Q: The target is a polymerase nucleotidyl transferase domain-containing protein from Oscillatoriophycideae.

Target sequence: MIIKLTEFKNKGYQALVKYSKILNSIGWNIMEVVVVNSKEDIFEQLRKHQKTIEGYGVRRCGLFGSFRRGEATENSDIDLLVEFKPELKTFMNFMDLCFFFDDLFGRKVDVLTPESLSPIFGHKILAEVEYVSFWGKF

Starting nanobody, numbered sequentially along its chain: EVQLVESGGGLVQPGRSLTLSCAASGFTLEGNPAGWYRQAPGKQRELVAAILDDETQYADSVKGRFTISRDNAKNSIYLQMNSLRPEDTALYYCAAVRQRDGKIDKYWGQGTQVTVSS

The two are predicted to dock like this:
Amino acid sequence: MIIKLTEFKNKGYQALVKYSKILNSIGWNIMEVVVVNSKEDIFEQLRKHQKTIEGYGVRRCGLFGSFRRGEATENSDIDLLVEFKPELKTFMNFMDLCFFFDDLFGRKVDVLTPESLSPIFGHKILAEVEYVSFWGKF
Amino acid sequence: EVQLVESGGGLVQPGRSLTLSCAASGFTLEGNPAGWYRQAPGKQRELVAAILDDETQYADSVKGRFTISRDNAKNSIYLQMNSLRPEDTALYYCAAVRQRDGKIDKYWGQGTQVTVSS
């Protein structure tokens, strides 16, 4: 039986983490939801899944918003700025990446690209964004 | 409230065809990426077909057999599945992504089962 993690959306992320662990322990193959509380937690998960994320065509990934500023709460969205390799910038890869991040973190993840940034607000995002260090070398 | 509702699944013999439908309400599919995922028991979820405006894209596993289309008047997308094989057996769901004001909303349907068996 296939269970989508989105079915737990209204119960909060702590409940979602608990259910995913229980379901996996009885043989249901679902992705474990990871609890993140800080910028460093998010960067750890991005590094851990780097190969998968690069498989979607991602050249580099950066964090902005409340998690970047150290202001995140239990209800905060995760805000990521993603740059694709031009030849792999497809809407299939974008869709897959969006759903992958929601599954990984069990909360709303806003995935933006530099091309999608508002002319008015985009400069603030670019000034604030912090890229995952191993990707920032490229 | 946004809803995506799939229909058209069923049991079919190998080599036959099915058409899946997905009707959207609460937002407009036009201008937003939408597509079909499938997941079989014990397997990873796979995006098999997607559409944005007049552009379509397919996973290699279904190219030449599956065709995605959109009808803007009905706010719906379709998946025509030809030459079905047992390995196409899965729960198929409609998915869409809406981008607005720096926010990304993601939507799933509840799925429709396709079973390809003799």
């Amino acid at each position: 039986m296939i269970i989508k993690l989105t079915e737990f959306k209204n119960k909060g992320y702590q409940a979602l983490v608990k259910y995913s662990k229980i379901l996996n322990s009885i043989g249901w193959n679902i992705m474990e939801v990871v609890v993140v509380n800080s910028k460093e937690d998010i960067f750890e998960q991005l590094r851990k899944h780097q190969k998968t994320i690069e498989g979607y065509g991602v050249r580099r990934c950066g964090l902005f918003g409340s998690f970047r500023r150290g202001e995140a709460t239990e209800n905060s969205d995760i805000d990521l700025l993603v740059e694709f390799k031009p030849e792999l910038k497809t809407f299939m890869n974008f869709m897959d990446l969006c759903f992958f991040f929601d599954d990984l973190f069990g909360r709303k993840v806003d995935v933006l690209t530099p091309e999608s940034l508002s002319p008015i607000f985009g400069h603030k995002i670019l000034a604030e964004v912090e890229y995952v260090s191993f990707w920032g070398k490229f | 409230e946004v809803q995506l509702v799939e229909s058209g699944g069923g049991l079919v013999q190998p080599g036959r065809s099915l058409t899946l439908s997905c009707a959207a309400s609460g937002f407009t599919l036009e201008g937003n990426p939408a597509g079909w995922y499938r997941q079989a028991p014990g397997k990873q979820r796979e995006l098999v077909a997607a559409i944005l405006d007049d552009e379509t894209q397919y996973a290699d596993s279904v190219k030449g057999r599956f065709t995605i289309s959109r009808d803007n008047a009905k706010n719906s997308i379709y998946l025509q599945m030809n030459s079905l094989r047992p390995e196409d057996t899965a729960l198929y769901y409609c998915a869409a992504v809406r981008q607005r004001d720096g926010k990304i909303d993601k939507y799933w349907g509840q799925g429709t089962q396709v079973t390809v068996s003799s």

All structures and effects on binding here are computed predictions rather than measurements.

With the starting design as the incumbent, is Y58L/A95I/A96H predicted to help, hurt or be neutral?

A: It hurts badly. In the incumbent, binder Ala95 rests against target Phe99, while binder Tyr58 and Ala96 only graze the target. The mutant has no reliable docking position. Larger side chains may crowd Phe99, but no single substitution can be blamed.

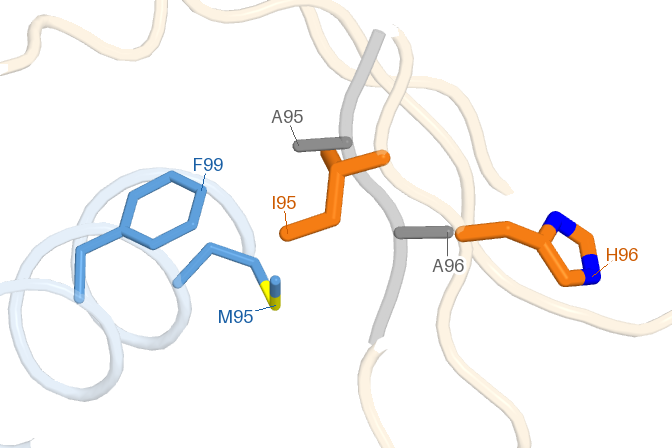
A95I/A96H beside target Met95 and Phe99, with old side chains gray, new ones orange and target residues blue. Throughout, dashed lines are the polar contacts of just the one model drawn; some don't hold up in repeat predictions, and the text doesn't count them.

Q: Does P33F/A34V/V97L compromise predicted recognition?

A: No, recognition is about the same, and the incumbent stays. Binder Phe33 adds target Phe94 to the proline's contacts with Phe91 and Met95. Binder Leu97 extends to target Phe94 and Cys98, while position 34 remains marginal. These extra hydrophobic contacts bring no net benefit.

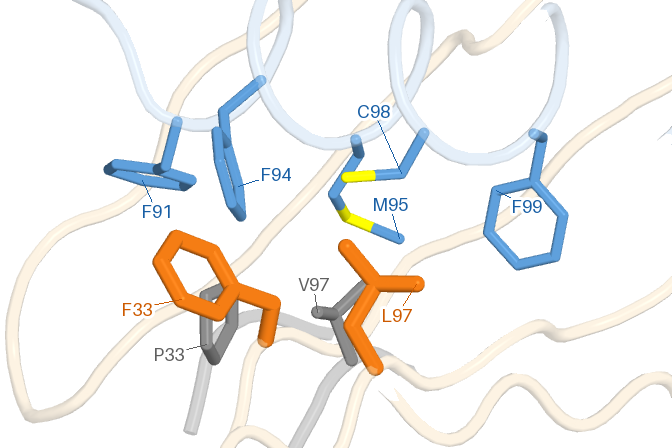
P33F/V97L with target Phe91, Phe94, Met95, Cys98 and Phe99.

Q: Is D105L predicted to strengthen or weaken binding?

A: It is predicted to weaken it greatly. Asp105, in the binder's CDR3 loop, forms a salt bridge with target Lys108. Leucine cannot pair with that charge, which probably explains why no convincing complex emerges.

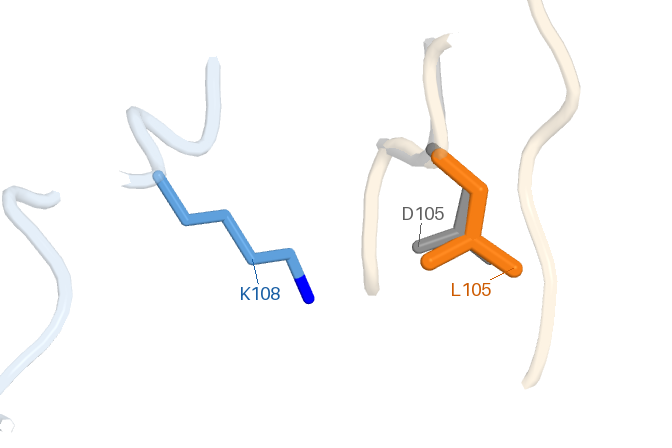
D105L beside target Lys108.

Q: What is the expected binding consequence of G35F/I51R/L52D?

A: Sharply reduced predicted binding. Binder Leu52 lies against target Phe91, while binder Gly35 and Ile51 skim target Met95 and Phe91, respectively. The mutant cannot be placed reliably, perhaps because added bulk or charge suits this hydrophobic patch poorly.

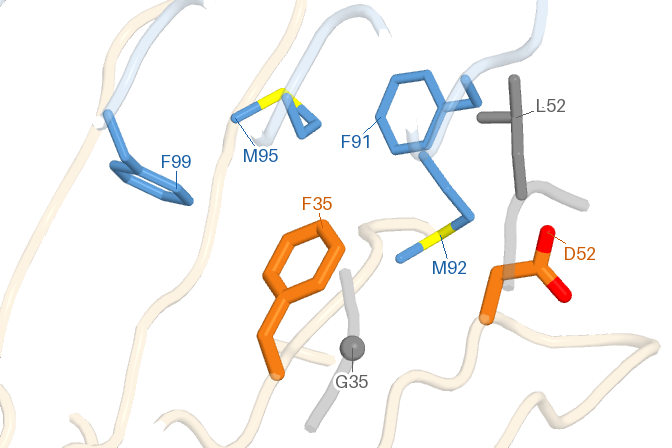
G35F/L52D with target Phe91, Met92, Met95 and Phe99.

Q: Should K106S count as a gain-of-binding mutant?

A: No, it is predicted to lose binding heavily. Binder Lys106 lies along target Cys98 and Phe99, forms a salt bridge with Asp102 and hydrogen-bonds to the Val109 backbone. Short, uncharged serine presumably cannot do these jobs, and the mutant's placement is uncertain.

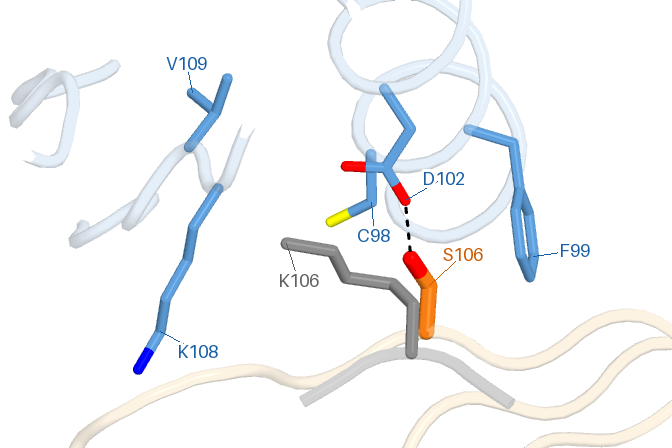
K106S with target Cys98, Phe99, Asp102, Lys108 and Val109.

Q: Is P33I predicted to improve on the incumbent?

A: Yes, by a large margin, and it becomes the incumbent. In CDR1, Ile33 keeps the proline's contacts with target Phe91 and Met95 and adds Phe94. The earlier phenylalanine reaches the same residues without a gain, so isoleucine's branched shape may fit better, or that mutant's other substitutions may mask a benefit.

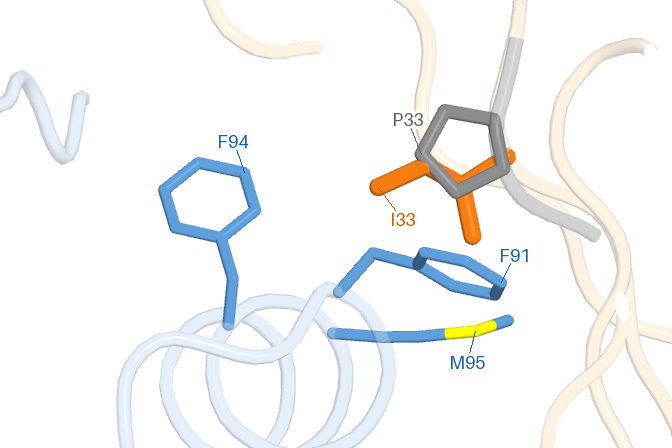
P33I with target Phe91, Phe94 and Met95.

Q: How do the predictions rate Y58I/Q99S/I104T: helpful, harmful or neutral?

A: Helpful, and all three substitutions carry forward in the new incumbent. Binder Thr104 keeps isoleucine's backbone hydrogen bond to target Asp110, contacts Cys98 and adds a hydrogen bond to the Val111 backbone. A small hydroxyl side chain plausibly suits this target strand, though the mutant does not isolate it. Binder positions 58 and 99 make only glancing contact before and after.

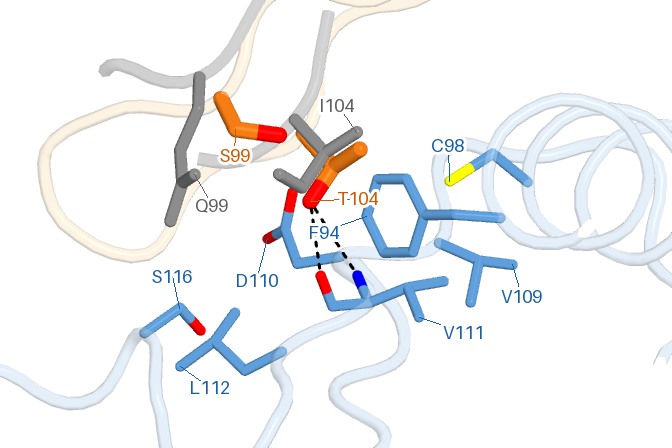
Q99S/I104T with target Phe94, Cys98, Val109, Asp110, Val111, Leu112 and Ser116.

Q: Does L52F/G102R/K106L compromise recognition?

A: Yes, predicted recognition suffers severely. Binder Leu106 still touches target Phe99 and Asp102 but lacks lysine's salt bridge and hydrogen bond. Binder Lys103 also loses its salt bridge to target Asp110. Binder position 52 stays against target Phe91 and position 102 remains peripheral, so the lost polar contacts are the likeliest cause.

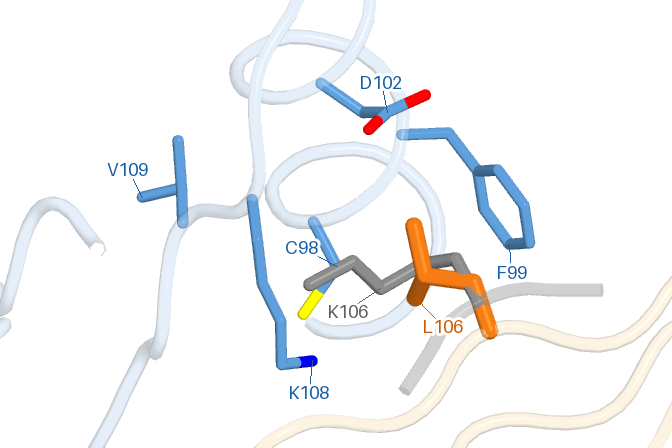
K106L with target Cys98, Phe99, Asp102, Lys108 and Val109.

Q: Is I58Y expected to strengthen or weaken binding?

A: Neither; predicted binding holds steady, and the incumbent keeps Ile58. Both side chains merely brush target Met92, suggesting that Y58I contributes little to the earlier gain.

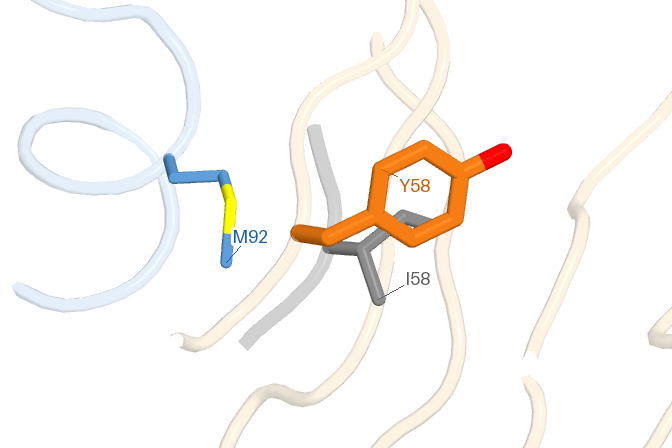
I58Y beside target Met92.

Q: What does L52G mean for binding?

A: Essentially unaltered predicted binding, so Leu52 stays. Glycine gives up most contact with target Phe91, and binder Ala50 also loses its packing there. Binder Gln57 may compensate by touching target Thr90 and hydrogen-bonding to the Phe91 backbone.

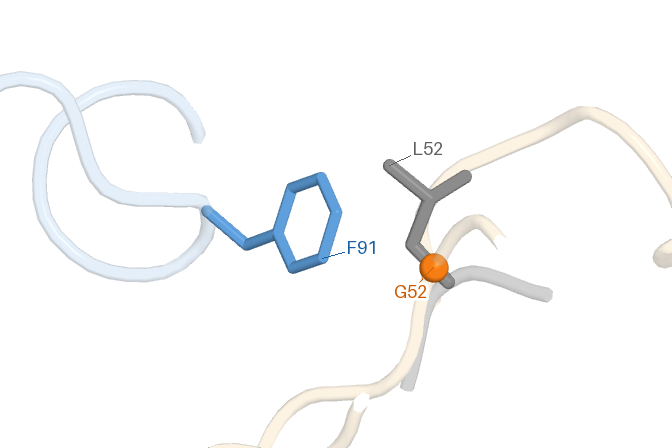
L52G beside target Phe91.

Q: Should S99Q be considered a gain-of-binding mutant?

A: No, it is predicted to be neutral, and Ser99 stays. Serine grazes target Phe94, whereas glutamine hydrogen-bonds to the backbone of target Val111, to no net advantage. Since reverting either position 58 or 99 costs little, I104T is the likeliest source of the trio's gain.

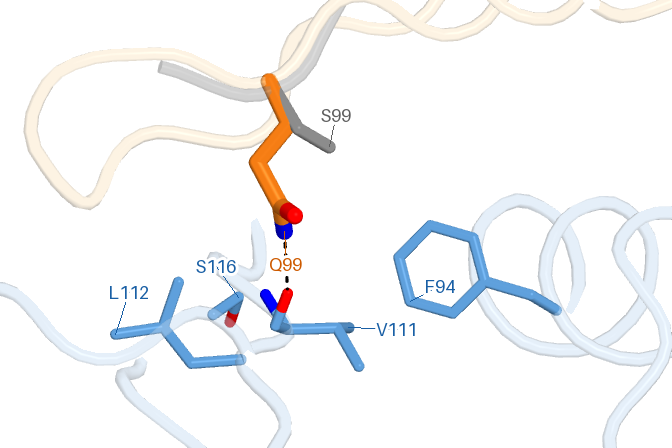
S99Q with target Phe94, Val111, Leu112 and Ser116.

Q: Is I51L a predicted improvement on the incumbent?

A: No, it is roughly equal and is not kept. Either side chain hardly reaches target Phe91, so this conservative swap changes little at the interface.

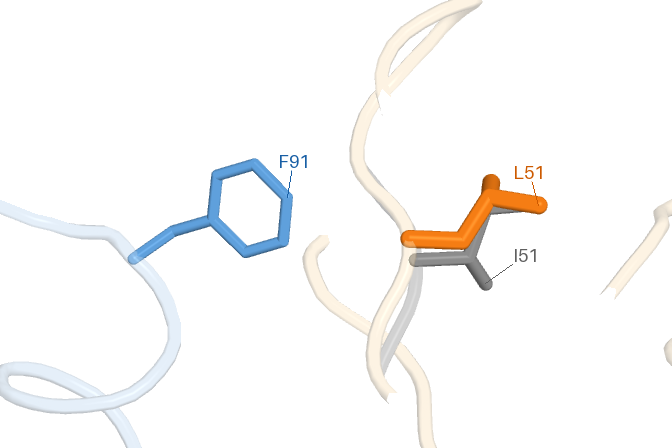
I51L beside target Phe91.

Q: Is V97M/T104L/K106I predicted to help, hurt or be neutral?

A: It hurts greatly. Binder Met97 gains contact with target Phe94, but binder Ile33 loses it. Binder Leu104 drops the hydrogen bonds to target Asp110 and Val111, bonding through its backbone to Lys108 instead. Binder Ile106 loses the salt bridge to target Asp102 and the hydrogen bond to Val109. Hydrophobic contact apparently cannot replace this polar network.

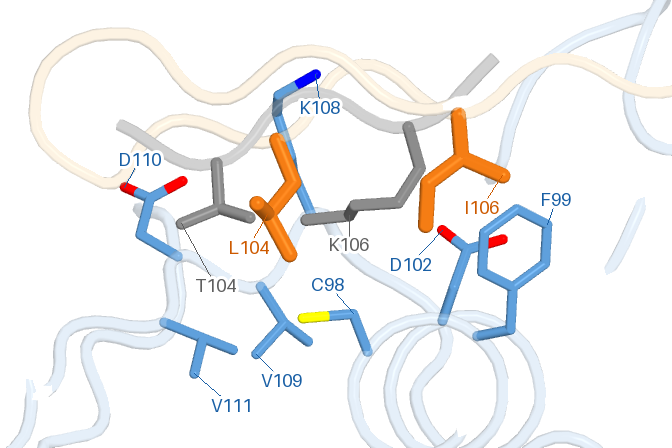
T104L/K106I with target Cys98, Phe99, Asp102 and Lys108 through Val111.

Q: Does A95L/V97E/T104K compromise recognition?

A: Yes, predicted recognition is badly compromised, with no dependable bound arrangement. In the incumbent, binder Ala95 and Val97 sit against target Phe99, and binder Thr104 bonds to the target strand. Crowding at position 95, a buried charge at 97 or the missing hydroxyl at 104 could each contribute.

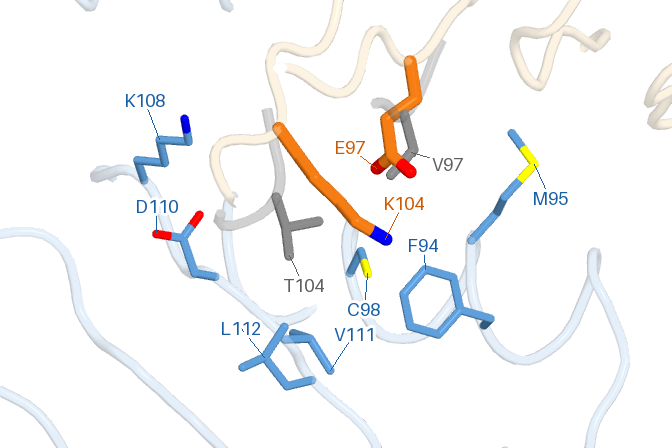
V97E/T104K with target Phe94, Met95, Cys98, Lys108, Asp110, Val111 and Leu112.

Q: Is A50F/T56M/G102L predicted to strengthen or weaken binding?

A: It is predicted to weaken it drastically. Binder Ala50 nestles against target Phe91, while binder Thr56 and Gly102 scarcely meet the target. Phenylalanine may not fit at position 50, but with three substitutions and no trustworthy complex, the cause stays open.

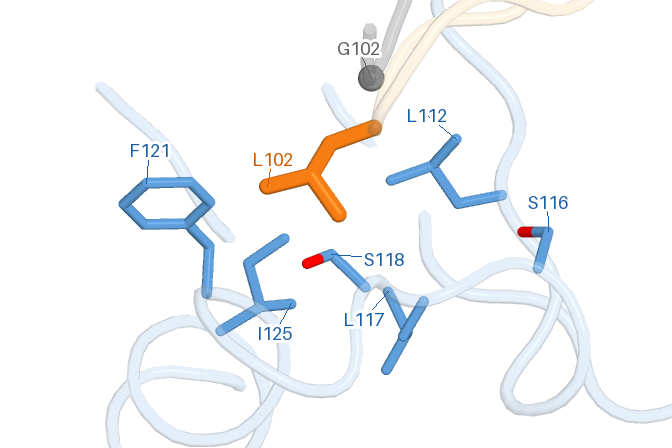
G102L with target Leu112, Ser116, Leu117, Ser118, Phe121 and Ile125.

Q: What is the binding consequence of Q57F?

A: Little change in predicted binding, so Gln57 stays. Phenylalanine keeps the contacts with target Phe91 and Met92 but loses the hydrogen bond to the Met92 backbone. That bond may be dispensable, or the ring may make up for it.

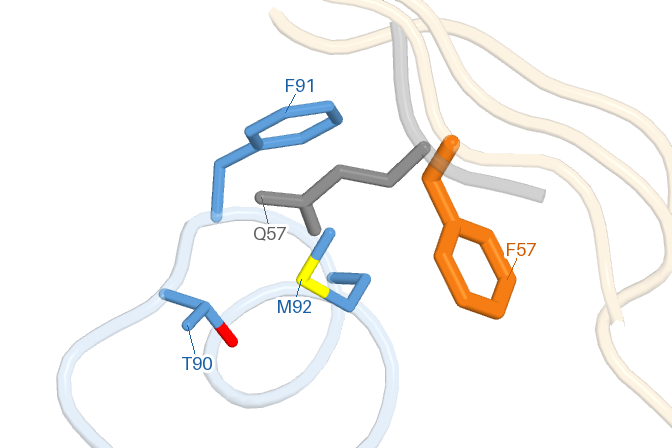
Q57F with target Thr90, Phe91 and Met92.

Q: Does Y107W qualify as a gain-of-binding mutant?

A: No, its predicted effect is neutral, and the incumbent stands. Both rings only graze target Phe99, so the larger one probably has little to grip.

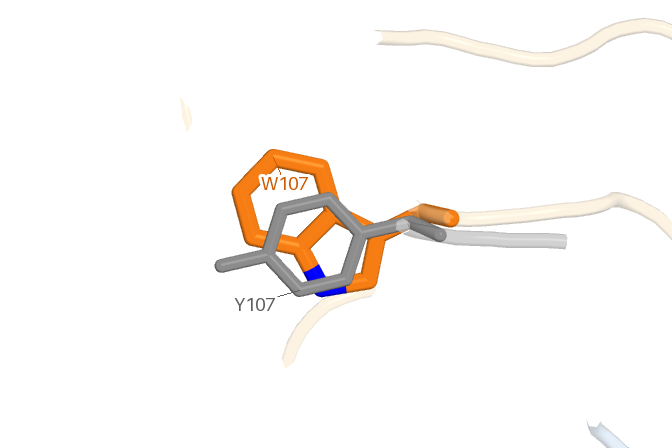
Y107W, with no target residue near enough to be drawn.

Q: Which design ranks highest overall?

A: The P33I/Y58I/Q99S/I104T mutant, which has a confidently predicted interface and ranks far above the start.

Its sequence: EVQLVESGGGLVQPGRSLTLSCAASGFTLEGNIAGWYRQAPGKQRELVAAILDDETQIADSVKGRFTISRDNAKNSIYLQMNSLRPEDTALYYCAAVRSRDGKTDKYWGQGTQVTVSS

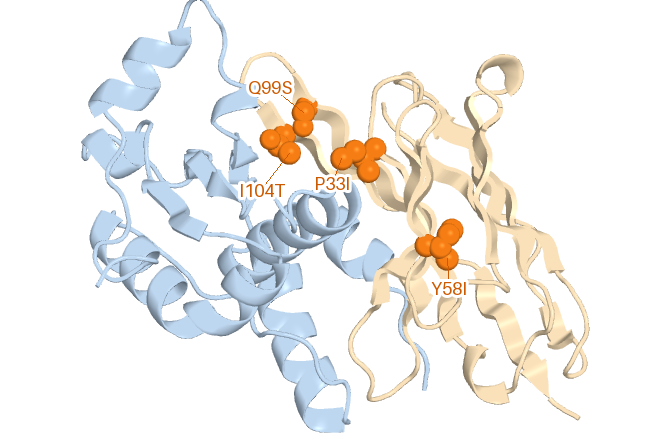
The final complex, with the target pale blue, the binder pale orange and side chains that differ from the start as orange spheres.

Q: What does this target want from a binder?

A: The predictions favor well-fitted hydrophobic side chains against the target's helical face of Phe91, Phe94, Met95, Cys98 and Phe99. Binder Ile33 has the clearest support, with Val97 and the small Ala50 and Ala95 also covering that face. The binder's framework joins in through Tyr37, Leu47 and Trp108, while its Arg45 pairs with target Asp103.

Beside that patch, they favor a polar CDR3: a small hydrogen-bonding threonine at 104 for target Asp110 and Val111, an acidic residue at 105 for target Lys108, and a long, positive lysine at 106 for target Asp102 and the Val109 backbone.

They argue against removing either charge and, less certainly because those substitutions come in groups, against crowding the small binder positions or putting charge on the hydrophobic face. The single swaps at binder positions 51, 52, 57, 58, 99 and 107 make little predicted difference, and extra contacts alone do not ensure a better design.